Fitting a minibinder to an EthD domain-containing protein

How do you cover greasy side chains when charged ones lie right beside them? That was the problem posed by this site on an EthD domain-containing protein from leotiomyceta, where aromatic and aliphatic residues mix with arginine, lysine and acids. Burying nonpolar surface is generally favorable, but taking water away from a charge costs energy unless another partner replaces it.

Target sequence: MVFRVYLLAVKAPGISLEEFKDQWDHHHVNMLKEIAGDAYPQNHYHRYPTQAKGPADTKYDGIGYLEFKDKAAFLKLREITETPENKTRLEAHDKTFLDVDKIQMCIVDEGQ

Starting binder, 84 residues: SPKALDEEDLSPSDRRKLRAIRRVLARNPDIYEFAAELFGATSIEQAASPLLVAVNSLGEVEDAEEVTPEIVRKALRHVTASMA

The two are predicted to dock like this:
Amino acid sequence: MVFRVYLLAVKAPGISLEEFKDQWDHHHVNMLKEIAGDAYPQNHYHRYPTQAKGPADTKYDGIGYLEFKDKAAFLKLREITETPENKTRLEAHDKTFLDVDKIQMCIVDEGQ
Amino acid sequence: SPKALDEEDLSPSDRRKLRAIRRVLARNPDIYEFAAELFGATSIEQAASPLLVAVNSLGEVEDAEEVTPEIVRKALRHVTASMA
């Protein structure tokens, strides 16, 4: 069963939305592709709300989507990103463009 | 599935942290469910092992007394961010 994850992200303080997008779309994605190899998600993209309208209390600067063939594939990526060397690289970069304390993960069901 | 750690192979500090992590998971089912999902764990013992690594990677916890539900949630958020 296809495993789908949405990530709700807030940019680090003091950077522009343009810089946040560049870091996530290019630098983080390139690092993740290098680290993951064949474990890279079968579908992976980001969306950036440039206008948020409504009475919402929280504004997210980015929405990540990862799609895997199954949960085992998701767990394989997680194992690879959590090796000591990979974790050090990823965390050091994450802090430069993400407010890591505000990230949220949504695992989603199929809907009609 | 992650393996439960053998406590004999851990420093005394890490043993105390591991036990503190187990208590947080036992007392906070929502945190356990998040960790179990993220690590593919089917028990508290299985989830606690990778959580010890994640908590130590924060560099914010010297003693087991500092292992709080908030610290465990923070560690899980850092694991999540790395895959984004």
């Amino acid at each position: 069963m296809v495993f789908r994850v949405y990530l709700l992200a807030v940019k680090a303080p003091g950077i522009s939305l343009e810089e946040f997008k560049d870091q996530w779309d290019h630098h983080h994605v390139n690092m993740l592709k290098e680290i993951a190899g064949d474990a890279y998600p079968q579908n992976h993209y980001h969306r950036y709300p440039t206008q948020a309208k409504g009475p919402a209390d929280t504004k997210y600067d980015g929405i990540g989507y990862l799609e895997f063939k199954d949960k085992a594939a998701f767990l394989k990526l997680r194992e690879i990103t959590e090796t000591p060397e990979n974790k050090t690289r990823l965390e050091a970069h994450d802090k430069t463009f993400l407010d890591v304390d505000k990230i949220q993960m949504c695992i989603v069901d199929e809907g009609q | 599935s992650p393996k439960a750690l053998d406590e004999e192979d851990l420093s005394p500090s890490d043993r105390r942290k591991l036990r503190a992590i187990r208590r947080v998971l036992a007392r906070n089912p929502d945190i356990y469910e998040f960790a179990a999902e993220l690590f593919g764990a089917t028990s508290i013992e299985q989830a606690a092992s990778p959580l010890l690594v994640a908590v130590n990677s924060l560099g914010e916890v010297e003693d087991a007394e500092e292992v709080t539900p908030e610290i465990v949630r923070k560690a899980l958020r850092h694991v999540t961010a790395s895959m984004a």

All structures and binding effects described here were predicted by computation, and none was measured. Every mutation was in the binder, and each design was built on, and compared with, the best design so far.

The first design carried p.Val79Gln in helix 4, where valine had rested against the target's Arg78 and Glu82. It came out behind the starting binder in the prediction. No reliable pose emerged, so the contacts could not explain why.

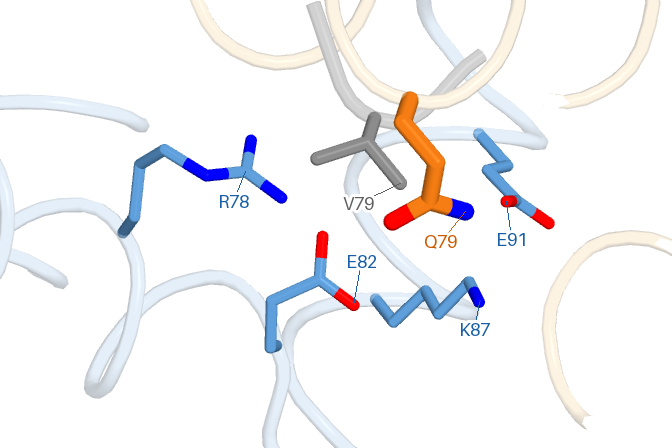
The binder's p.Val79Gln near target Arg78, Glu82 and Lys87, with the old side chain gray, the new one orange and target residues blue. Throughout, dashed lines are the polar contacts of just the one model drawn; some don't hold up in repeat predictions, and the text doesn't count them.

In p.Phe39Asp/p.His78Tyr, the original helix 2 phenylalanine had touched target Arg78, and the helix 4 histidine target Val100. The prediction put this pair far behind, with no dependable placement. Stripping a ring from beside the arginine may have hurt, but neither mutation was tested alone.

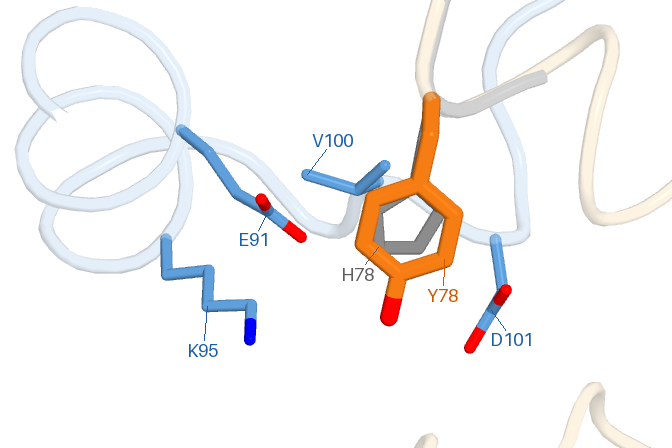
The binder's p.His78Tyr with target Glu91, Lys95, Val100 and Asp101.

Next came p.Ala54Glu/p.Met83Asp. The alanine, in helix 3, had only grazed target Lys87, while the methionine, in helix 4, had lain against target Phe74 and Arg78. This design came out far behind, and its pose was uncertain. A carboxylate in the methionine's largely nonpolar surroundings was a plausible cause, though the glutamate could have contributed.

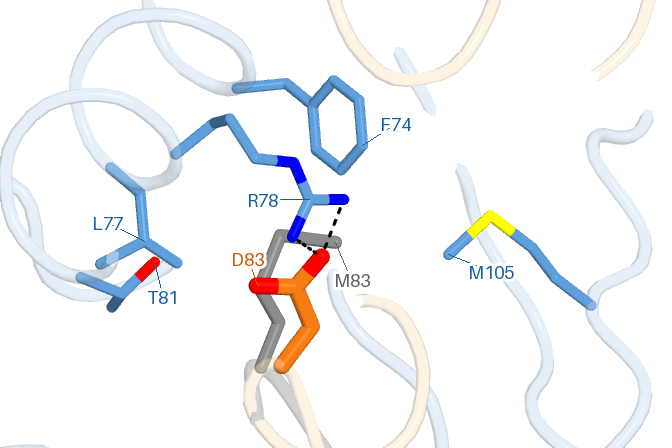
The binder's p.Met83Asp with target Phe74, Leu77 and Arg78.

With p.His78Leu/p.Met83Tyr, helix 4 changed at both the histidine touching target Val100 and the methionine touching target Phe74 and Arg78. The pair fell behind in the prediction. Without a trustworthy pose, the effect of losing the histidine could not be separated from that of adding a rigid, bulky tyrosine.

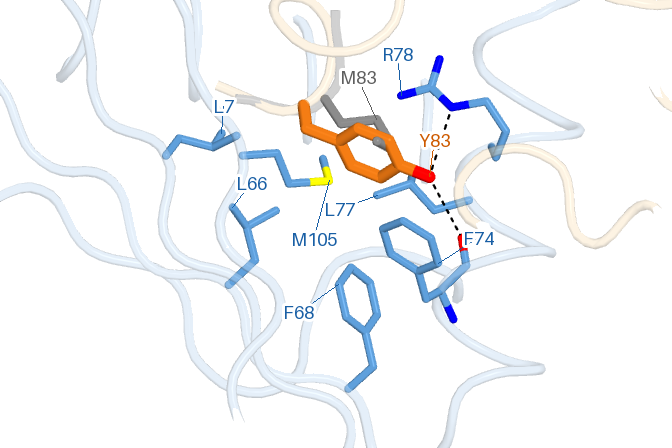
The binder's p.Met83Tyr with target Leu66, Phe74, Leu77 and Arg78.

The mutation p.Ala84Tyr enlarged the binder's terminal residue, just beyond helix 4. Alanine had contacted target Trp24 and made backbone hydrogen bonds to target Trp24, His44 and His46. Tyrosine came out behind. The binder could not be placed with confidence; perhaps the ring was hard to accommodate around those bonds.

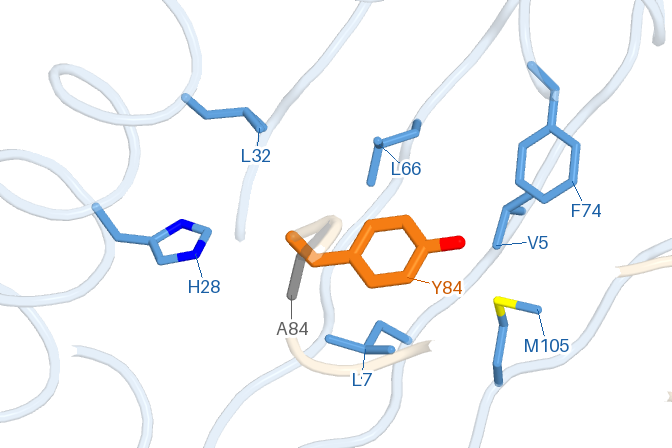
The binder's p.Ala84Tyr with target Leu7, His28, Leu32 and Leu66.

The design p.Phe39Tyr/p.Ser82Asn altered the helix 2 ring beside target Arg78 and a helix 4 serine touching target Leu90. It came out ahead in the prediction, and both mutations were carried forward. Tyrosine stayed against the arginine. Asparagine kept the leucine contact and added a hydrogen bond to target Glu82, plus one through its backbone to target Asp94. An amide can donate hydrogen bonds to acids without bringing a charge, which may have helped, but this comparison could not divide the credit.

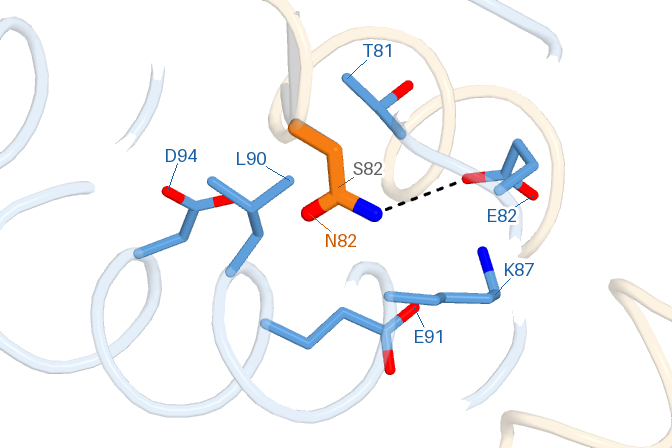
The binder's p.Ser82Asn with target Glu82, Leu90 and Asp94.

On that background, p.Ala84Trp replaced the terminal alanine, which still touched target Trp24 and bonded through its backbone to target Trp24, His44 and His46. The prediction placed it behind. Tryptophan preserved those bonds and reached further target residues, including Val5, Leu7, Tyr65, Leu66 and Met105. The added contacts did not explain the loss, although fitting so large a ring may have introduced strain.

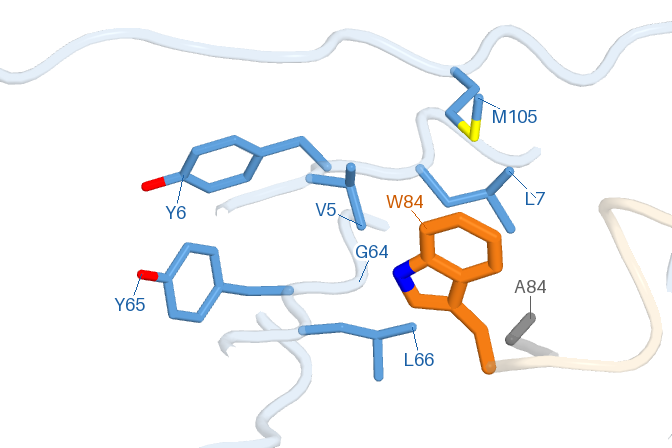
The binder's p.Ala84Trp with target Val5, Leu7, Leu66 and Met105.

Another design, p.Val79His, returned to the helix 4 valine beside target Arg78 and Glu82. It landed far behind the best design so far and gave no reliable pose. As with glutamine, the side chain may have extended too far for this position.

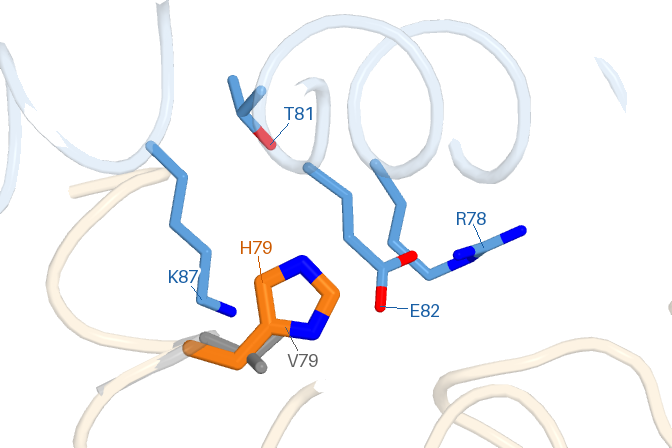
The binder's p.Val79His with target Arg78, Thr81, Glu82 and Lys87.

In helix 2, p.Leu38Phe replaced a leucine that lay against target Arg78 and Met105 and hydrogen-bonded to that arginine through its backbone. Phenylalanine came out ahead in the prediction and was kept. It retained those interactions and also reached target Phe74, suggesting that the ring filled the nonpolar patch more completely. Contacts shifted elsewhere too: binder His78 gained a hydrogen bond to target Asp101, for example, while binder Val79 lost its contact with target Arg78.

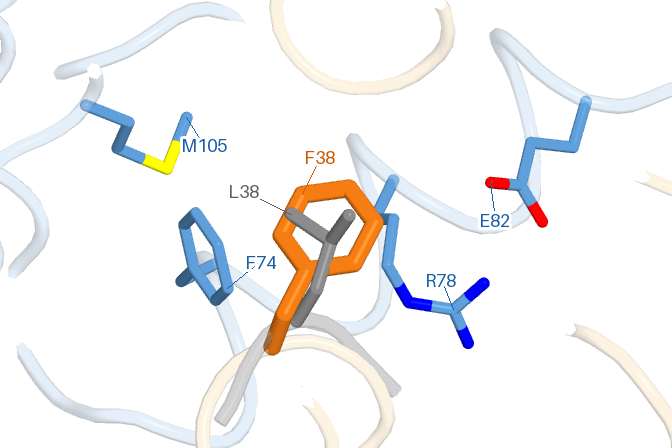
The binder's p.Leu38Phe with target Phe74, Arg78 and Met105.

The reversion p.Tyr39Phe removed the hydroxyl from the helix 2 ring resting on target Arg78. This left the design behind in the prediction. Phenylalanine still touched the arginine, and binder Ser57 gained a hydrogen bond to target Lys87, so the contacts offered no clear reason. The comparison did isolate tyrosine as the preferred residue in this background.

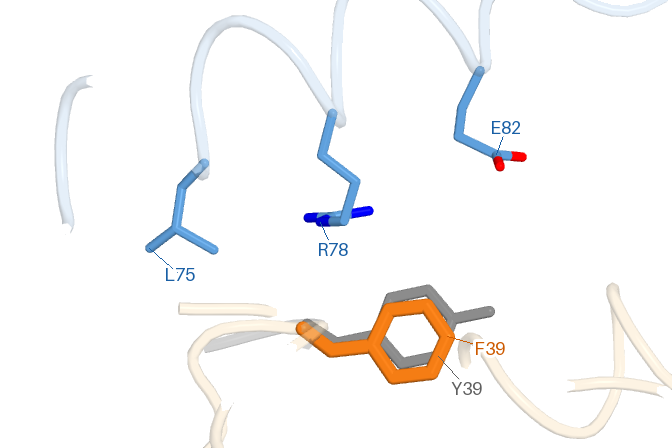
The binder's p.Tyr39Phe with target Leu75, Arg78 and Glu82.

With p.Thr80Val, a helix 4 residue touching target Met105 traded its hydroxyl for a methyl group. The two designs came out about level, and threonine stayed. Valine made the same contact, suggesting that the shared branched shape mattered more than the hydroxyl.

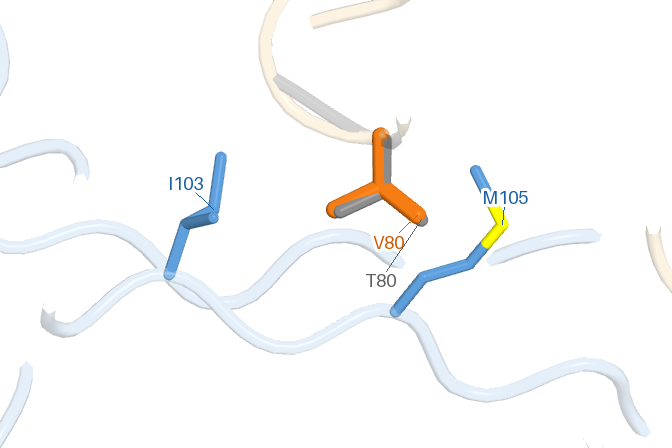
The binder's p.Thr80Val with target Ile103 and Met105.

The pair p.Tyr39His/p.Ala81Glu changed the tyrosine on target Arg78 and a helix 4 alanine nestled against target Val100 and Ile103. It finished far behind in the prediction, without a credible pose. Glutamate may have forced charge and bulk against nonpolar side chains, though losing the tyrosine could also have mattered.

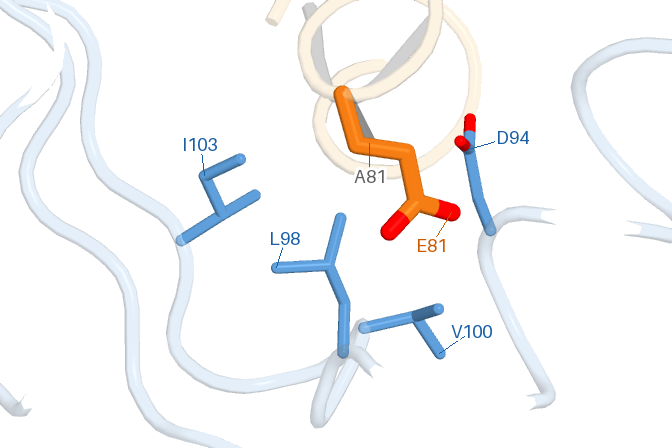
The binder's p.Ala81Glu with target Asp94, Leu98, Val100 and Ile103.

In p.Glu37His, the residue replaced was a helix 2 glutamate that formed a salt bridge with target Lys71 and touched target Phe3 and Ile107. Histidine came out behind. It only brushed target Lys71, Phe74, Leu75 and Ile107. Because histidine is mostly uncharged at neutral pH, the missing charge pair and looser packing were likely reasons.

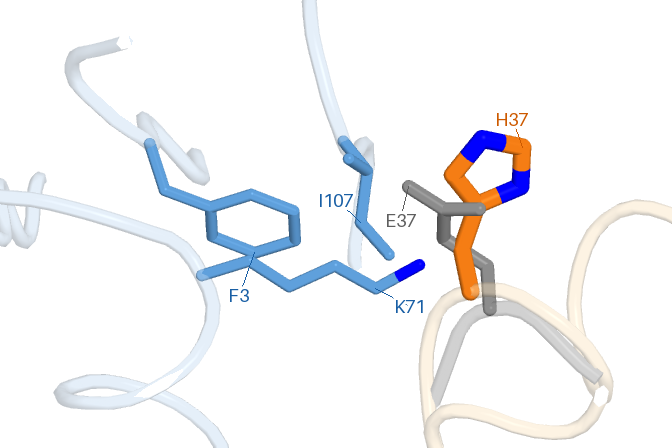
The binder's p.Glu37His with target Phe3, Lys71 and Ile107.

At the terminus, p.Ala84Arg replaced an alanine that, in the best design so far, touched target Trp24 and made a backbone hydrogen bond to it. The prediction put arginine far behind. It formed a salt bridge with target Asp94 and contacted target Trp24, His28, Leu98 and Ile103, while its backbone bonds now went to target His28 and His44. The salt bridge may not have repaid the cost of burying a long, charged side chain and rearranging the terminus.

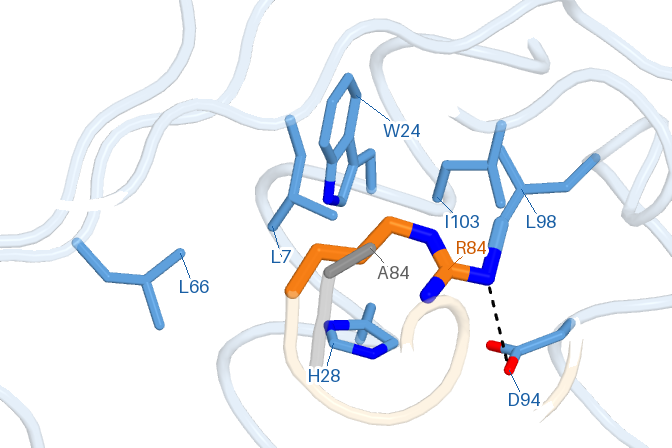
The binder's p.Ala84Arg with target Trp24, His28 and Asp94.

The mutation p.Arg77Ile exchanged a helix 4 arginine, then hydrogen-bonded to the backbone of target Ile103, for a branched hydrocarbon. That design came out behind. Isoleucine touched target Asp101 and Ile103, but its side chain could not donate a hydrogen bond, which probably contributed. Binder Asn82 and Ala84 also lost their packing against target Leu90 and Trp24, respectively.

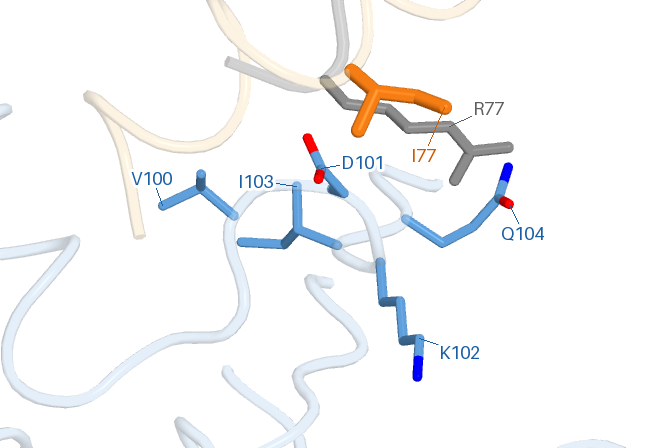
The binder's p.Arg77Ile with target Asp101, Lys102 and Ile103.

Then p.Val79Asn changed the helix 4 valine, which by now only skimmed target Glu82 and Lys87. Asparagine came out ahead in the prediction and was carried forward. It hydrogen-bonded to both residues, while binder Asn82 gained a bond to the backbone of target Glu91 and the backbone of binder Ala84 regained one to target His46. A short amide, able to donate and accept, seemed well matched to this acid and base. Glutamine has the same group and had fallen behind, so length probably mattered, although it had been tried in an earlier background.

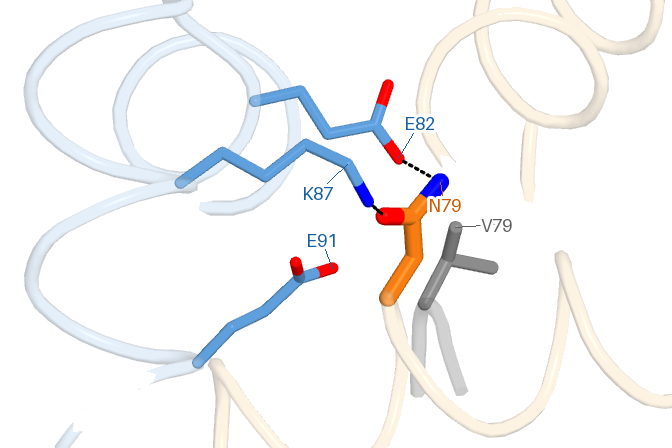
The binder's p.Val79Asn with target Glu82, Lys87 and Glu91.

Further along helix 4, p.Met83Ile replaced the methionine lying against target Phe74, Leu77 and Arg78. In the prediction it fell behind. Isoleucine kept the first two contacts and added target Thr81 and Met105, but lost the arginine. Being nonpolar was apparently insufficient, and methionine's flexible, unbranched chain may have fitted better.

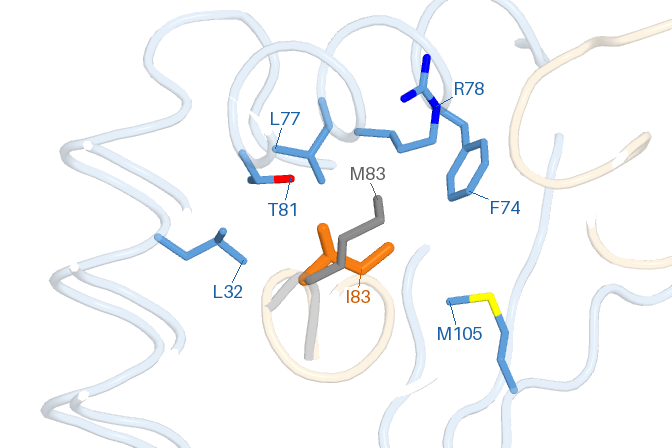
The binder's p.Met83Ile with target Phe74, Leu77, Arg78 and Thr81.

The design p.Arg77Trp/p.Met83Glu changed that same methionine, on target Phe74, Leu77 and Arg78, along with the arginine, which now touched target Asp101 and Ile103 and bonded to the aspartate's backbone. It came out far behind, with no dependable pose. Losing the arginine's hydrogen bond and burying an acid were both possible causes.

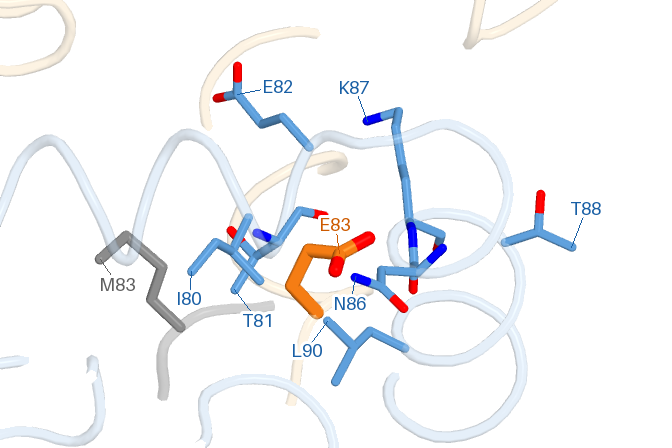
The binder's p.Met83Glu, laid onto the earlier design's pose, with target Thr81, Glu82, Lys87 and Leu90.

In helix 2, p.Phe38Pro/p.Tyr39Met replaced both rings resting on target Arg78. The phenylalanine had also touched target Phe74 and Met105 and made a backbone hydrogen bond to the arginine. The prediction left this pair far behind and could not place it reliably. Proline may have distorted the helix, but that could not be separated from the loss of the aromatic surfaces.

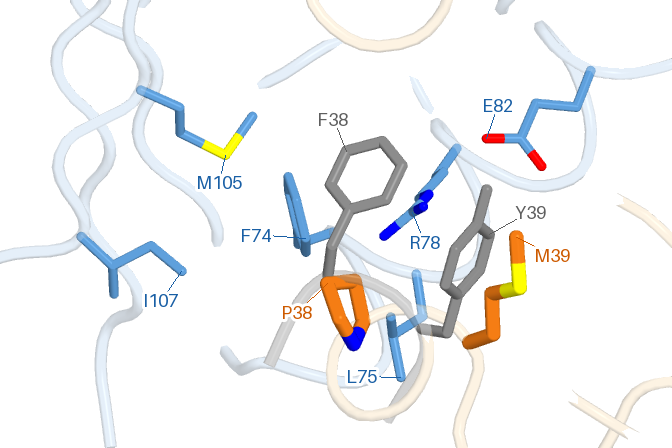
The binder's p.Phe38Pro/p.Tyr39Met with target Phe74, Arg78 and Met105.

The best design overall was p.Leu38Phe/p.Phe39Tyr/p.Val79Asn/p.Ser82Asn. It came out far ahead of the starting binder in the prediction, with a confidently modelled interface.

Final sequence: SPKALDEEDLSPSDRRKLRAIRRVLARNPDIYEFAAEFYGATSIEQAASPLLVAVNSLGEVEDAEEVTPEIVRKALRHNTANMA

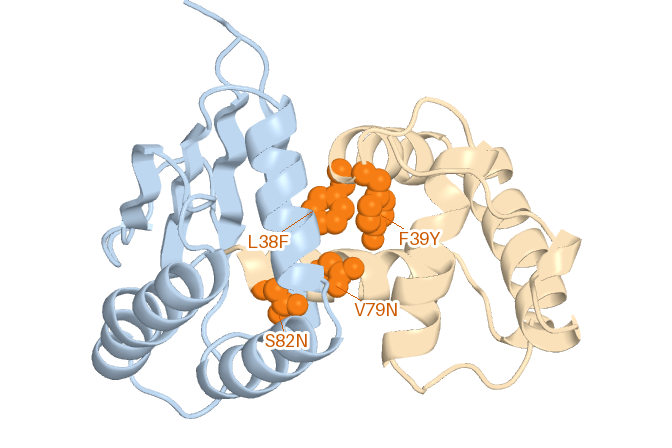
The whole final complex, with the target pale blue, the binder pale orange and side chains that differ from the start as orange spheres.

Taken together, the predictions favored an interface carried by binder helices 2 and 4 and the terminus. Helix 2 did best with an acid at position 37 facing target Lys71, phenylalanine at 38 against target Phe74, Arg78 and Met105, and tyrosine at 39 on the same arginine.

On helix 4, they favored arginine at 77 to bond with the target's backbone, a short amide at 79 between target Glu82 and Lys87, and flexible methionine at 83 against target Phe74, Leu77 and Arg78. Binder Asn82 made hydrogen bonds beside target Leu90, although it was never tested alone, and binder position 80 accepted threonine or valine. At position 84, small alanine was preferred, with its backbone bonded to target Trp24, His44 and His46.

The predictions argued against large side chains at binder position 84, glutamine or histidine at 79, and isoleucine at 77 or 83. Acids at 39, 81 or 83 and proline at 38 also looked risky, though they appeared only in paired mutations. Extra contacts alone did not bring better predicted binding, and the favored side chains seemed to be those that matched both the space and the chemistry around them.